Mutations in a minibinder against a carrier domain-containing protein

The target was a carrier domain-containing protein from Candidatus Paceibacterota, or possibly one domain of it: MTAAAAILAQVSNTIAEITGNDIEEVVAEALFEDDLGMSELELEKVIRTLNKKLGINLQLETVLSEGIEDVGALAQMVAEETELG

The starting binder was: PPELSDEEIARIIIKYQQPAKKAKSIEDLIRAIIDLRKAGVPEKELRVAASVFLEALLEKLKEENN

Predicted starting complex, target first:
């Protein structure tokens, strides 16, 4: 089991928990706003939750400035952050 | 068959997380995996499922061994 897959599962679970979407809808290519109806406030909460669970320090501003718009892209950024930690 | 992608593995992790919470012992884990194999679940999926069951069980054992 790869670390990337485990992180994608964690990000997907966290998004589903916070937004109330069915986990089957939270796929890697799902767009935060258009597909999942996620607000910026919900995205911030997802980021804070992931920071706590994984011991990392992602900033909402960084996520937005990097153009992270889907579940898979966020998971990739999270994976990179865990490597730096 | 080709290797599972990270997304495919993630879906399997998600699929087995709730069933894995029900396992209380290594015996439960072994029985669950045997039952899945009998049901025709491919070996690649069984390997991921076993990892999910094991991680859940180890977390429970850490919490219980105070």
């Amino acid at each position: 089991m790869t670390a990337a897959a485990a992180i994608l599962a964690q990000v997907s679970n966290t998004i589903a928990e916070i937004t109330g979407n069915d986990i089957e809808e939270v796929v890697a290519e799902a767009l935060f706003e258009d597909d999942l109806g996620m607000s910026e406030l919900e995205l911030e909460k997802v980021i804070r939750t992931l920071n706590k669970k994984l011991g990392i320090n992602l900033q909402l501003e960084t996520v937005l400035s990097e153009g992270i718009e889907d579940v898979g892209a966020l998971a990739q950024m999270v994976a990179e952050e865990t490597e730096l930690g | 068959p080709p290797e599972l992608s990270d997304e495919e593995i993630a879906r399997i992790i998600i699929k087995y997380q709730q069933p894995a919470k029900k396992a209380k012992s290594i015996e439960d884990l072994i029985r669950a995996i045997i039952d899945l194999r009998k049901a025709g679940v491919p070996e690649k999926e069984l390997r991921v499922a076993a990892s999910v069951f094991l991680e859940a069980l180890l977390e429970k054992l850490k919490e219980e061994n105070n």

All structures and outcomes reflect how a predictive model saw the interface, and none was measured experimentally.

The first variant, P1S with I9A, K44A and E45D, was more likely to bind by the model and became the parent sequence. K44 and E45, in the binder's third helix, had made no stable contact. Now A44 lay against target A3, and D45 hydrogen-bonded to the backbone of target A4, A5 and A6. These residues begin a helix, whose free amide groups probably suited a short acidic side chain. Binder V48 and V52 joined the interface, while A9 only grazed target A5 and D6 lost its hydrogen bond to target T2. No mutation could be credited alone.

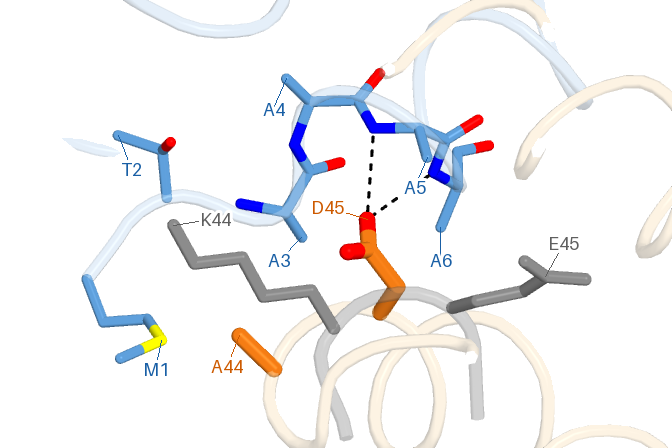
E45D and K44A beside target M1 to A6, with old side chains gray, new ones orange and target residues blue. Throughout, dashed lines are the polar contacts of just the one model drawn; the text goes by what most predictions agree on, which may be fewer bonds.

Combining D6H, I13F, A44F and V48F made predicted binding far less likely, and the variant was discarded. All four original residues had rested on alanines early in the target's first helix. No reliable complex emerged, perhaps because such close packing left little room for aromatic rings.

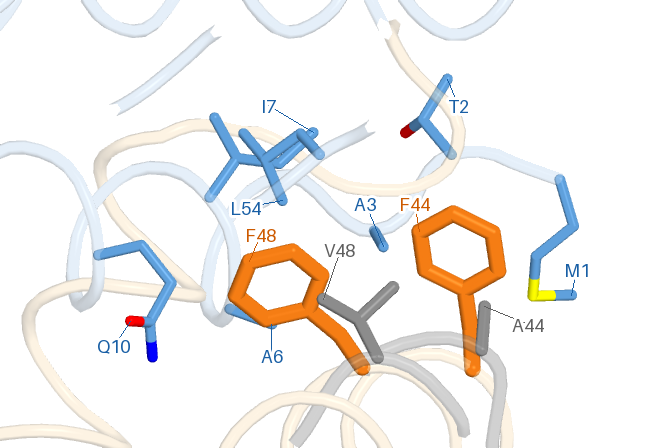
V48F and A44F near target M1, A3, A6 and I7.

With A10I and Q17E, the model again found binding much less likely, so neither was kept. Binder A10 had nestled among target A5, L8 and A9, and Q17 had hydrogen-bonded to target Q10 and N13. Branched isoleucine may have crowded the first site, and glutamate may have been repelled by target E17 near the second.

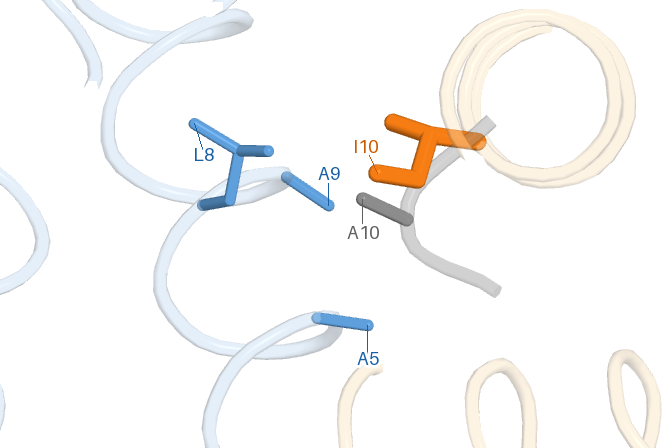
A10I beside target A5, L8 and A9.

D6E with Q17E was also far less likely to bind, by the model, and was dropped. The contacts of D6 with target A4, and of Q17 with target Q10 and N13, gave way to an uncertain placement. The recurrence cast suspicion on Q17E, which removes a hydrogen-bond donor, although it was never tested alone.

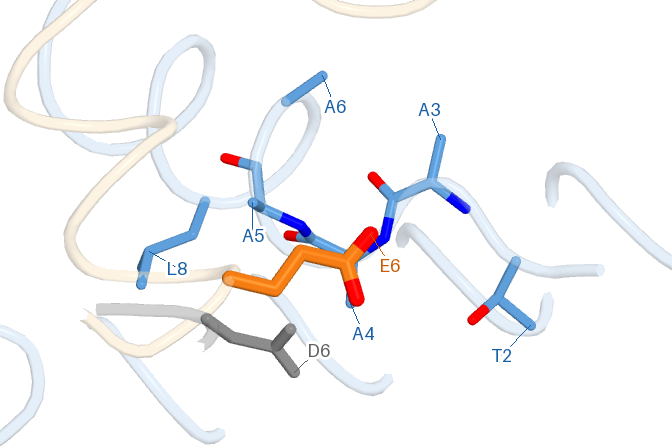
D6E near target A4, A5 and L8.

I26P and L29I raised the predicted likelihood of binding and entered the parent sequence. Both lay in the binder's second helix, with no stable target contact before or after, so the contacts did not explain the gain.

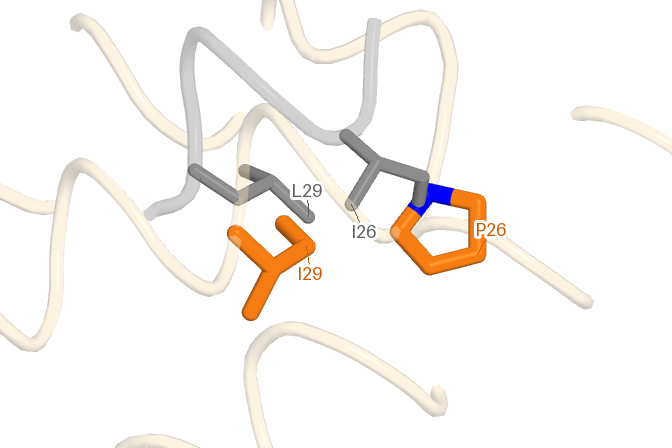
I26P and L29I, with no target residue close enough to draw.

The model judged a variant carrying D6I, P42S, A44E and D45V less likely to bind, and the parent sequence stood. Binder I6 reached target A5 and L8 as well as A4. However, E44 lost the packing on target M1 and A3, and V45 kept none of the aspartate's contacts. A valine side chain cannot accept hydrogen bonds, which plausibly loosened the hold on the start of the target helix. The salt bridge from binder K21 to target E17 also disappeared.

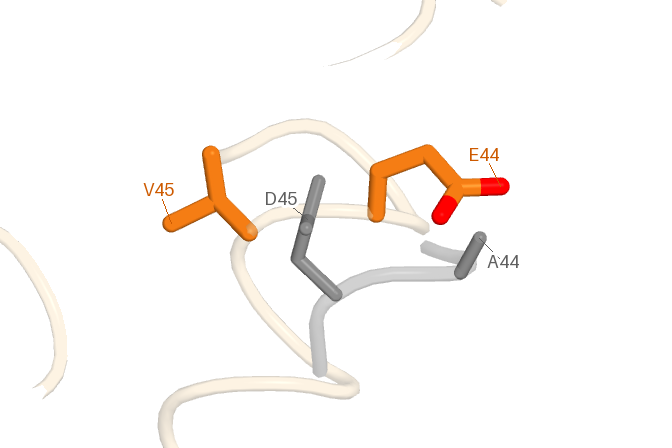
D45V and A44E, with no target residue close enough to draw.

After A10Y and V48L, binding was far less likely in the model, and both were rejected. Binder A10 had fitted against target A5, L8 and A9, and V48 against target A3 and A6. The complex could no longer be placed reliably, possibly because larger side chains held the helices apart.

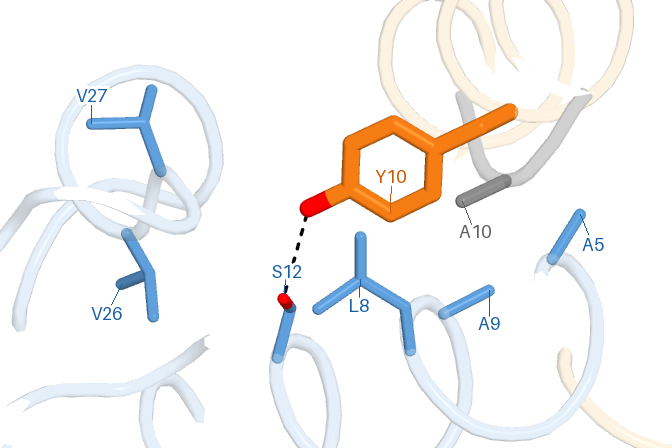
A10Y near target A5, L8, A9, S12 and V26.

A32L with E55G gave a design more likely to bind, according to the model, and it became the parent sequence. Neither position contacted the target steadily in either form. Elsewhere, binder E59 gained a salt bridge to target K52 and Q17 packed against target N13, while the links from Q17 to target Q10 and from K21 to target E17 were lost. The benefit was presumably indirect.

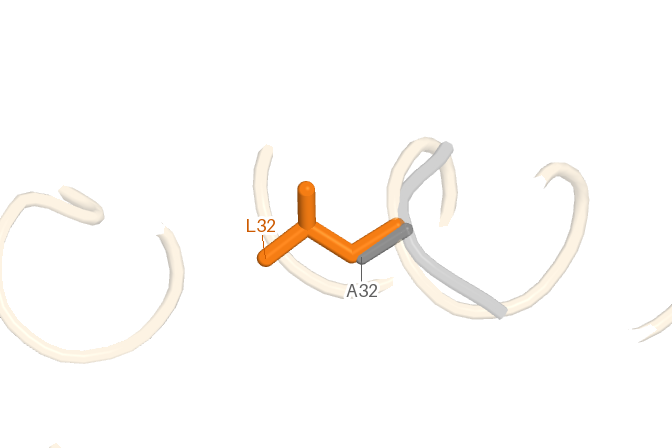
A32L, with no target residue close enough to draw.

Together, Q17M, D45E, F53Y and E59N sharply lowered the predicted chance of binding and were not retained. The parent sequence had paired Q17 with target N13, D45 with the target backbone and E59 with target K52, while F53 only brushed target Q10. Disturbing these polar contacts at once may explain why no dependable complex was found, since methionine lacks an amide, glutamate reaches farther than aspartate and asparagine is uncharged.

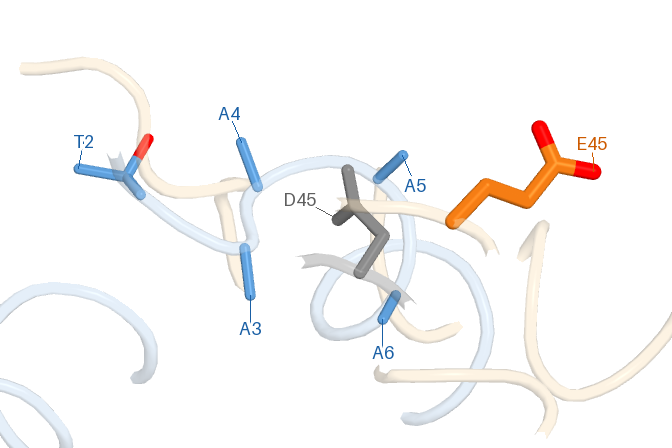
D45E beside target T2 to A6.

D6V and S51M left the predicted likelihood of binding about the same and were not adopted. Binder V6 touched target A5 in addition to A4, and M51 reached target L54, where serine had made no stable contact. This extra hydrophobic packing brought no evident advantage.

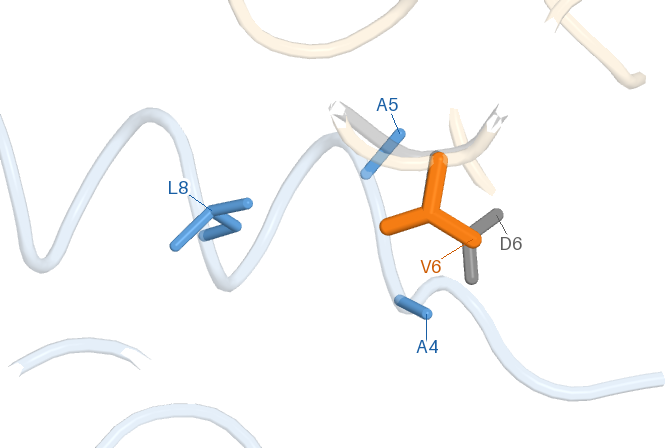
D6V beside target A4, A5 and L8.

The variant with E7D, A44S, D45E and V48I was far less likely to bind by the model and was set aside. Binder E7 had sat near the like-charged target E29, and the other three had gathered around target A3. Although each mutation was conservative, the binder's placement became uncertain. Lengthening residues 45 and 48 may have spoiled a close fit, though the cause was not isolated.

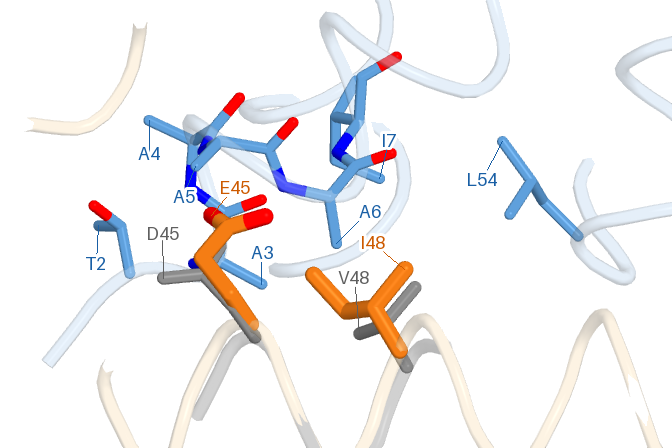
D45E and V48I near target A3 to I7 and L54.

By the model, D6V with L36M was about as likely to bind as the parent sequence, which was retained. Valine again added contact with target A5, binder position 36 stayed out of the interface, and the salt bridge from E59 to target K52 vanished without apparent cost.

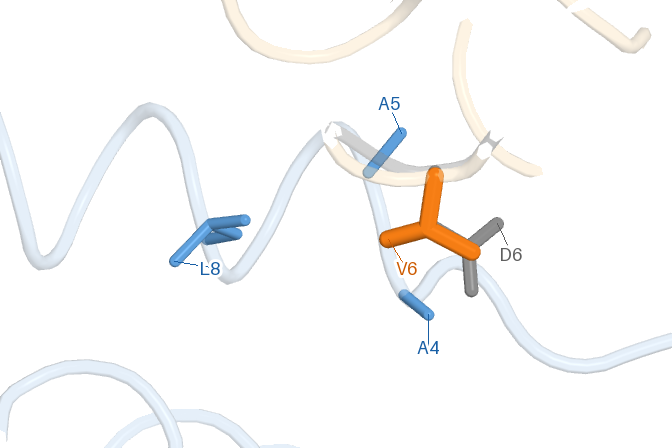
D6V with target A4, A5 and L8.

I14L and E59V likewise made little difference to the predicted chance of binding and were not carried forward. Binder L14 kept the isoleucine's contacts with target A9 and I23 and added N13. V59 could not pair with target K52, but K21 regained its salt bridge to target E17, and Q17 switched its hydrogen bond from target N13 to Q10. These polar contacts seemed exchangeable.

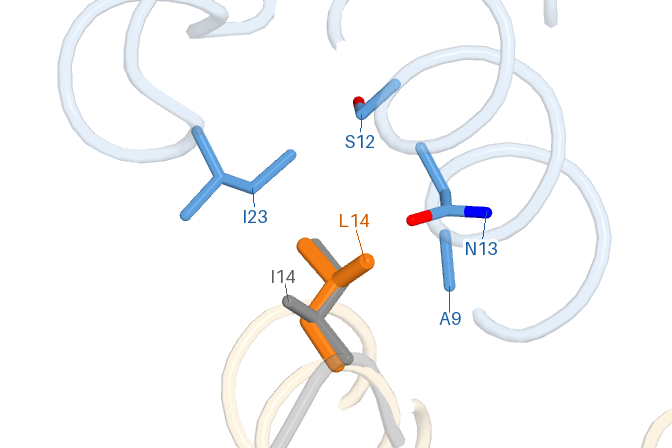
I14L among target A9, S12, N13 and I23.

Predicted binding became much less likely with D6M and A10L, which were discarded. D6 had touched target A4, and A10 target A5, L8 and A9, but the variant had no trustworthy arrangement. Since position 6 had tolerated valine, crowding by leucine at position 10 was the likelier cause.

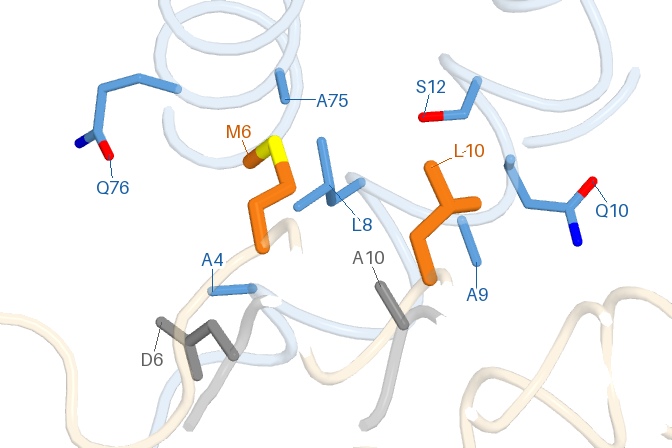
A10L and D6M with target A4, L8, A9 and S12.

The model rated the combination of I13V, Q17P, V48E and F53L far less likely to bind, leaving the parent sequence unchanged. With no reliable structure, several causes remained possible. Valine offered less surface where I13 had covered target A5, A6 and A9. Proline could have distorted the binder's first helix while removing the hydrogen bond to target N13, and E48 put a charge where valine had met target alanines.

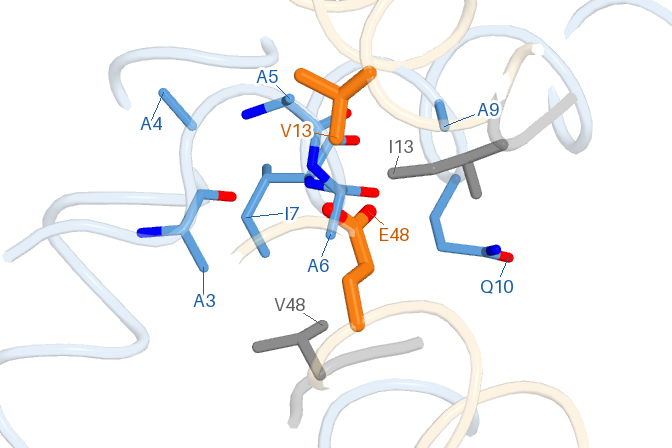
I13V and V48E near target A3, A5, A6 and A9.

R11Y with E59K greatly reduced the modelled likelihood of binding and was rejected. Binder R11 had hydrogen-bonded to the backbone of target I23 and V26, an arrangement tyrosine could hardly reproduce, and K59 may have repelled target K52. Losing the E59 salt bridge was probably not enough by itself, as earlier variants had tolerated its absence.

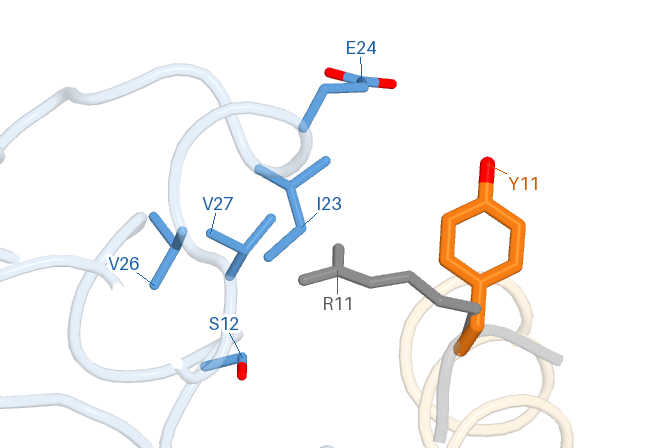
R11Y near target I23, E24 and V26.

The best design carried P1S, I9A, I26P, L29I, A32L, K44A, E45D and E55G, and by the model was far more likely to bind than the starting binder: SPELSDEEAARIIIKYQQPAKKAKSPEDIIRLIIDLRKAGVPEADLRVAASVFLGALLEKLKEENN

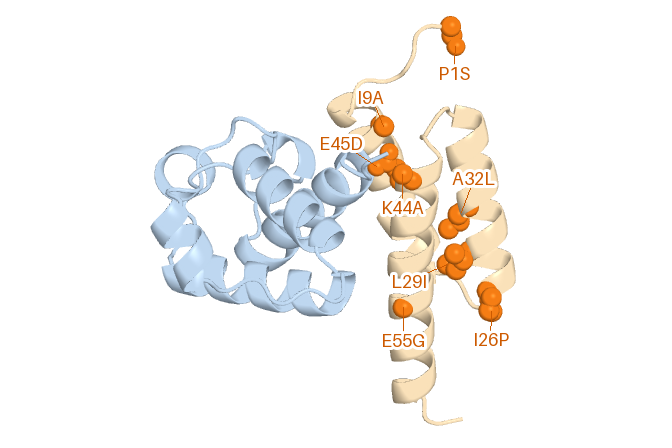
The final complex, with the target pale blue, the binder pale orange and side chains that differ from the start as orange spheres.

Overall, the predictions favored two binder helices fitted closely around the target's alanine-rich first helix, although no mutation was tested singly. On the binder's first helix, this meant a small residue at 10, aliphatic residues at 13 and 14, arginine at 11 for the backbone of target I23 and V26, and a neutral amide at 17 for target N13. On the third, it meant aspartate at 45 to cap the target helix, with compact nonpolar residues at 44, 48 and 52. Added hydrophobic contact at 6 or 51 offered little, and the salt bridge at 59 appeared dispensable. The model disfavored variants with extra bulk at 10 or 48, acidic residues at 17, 44 or 48, or replacements of R11 or D45.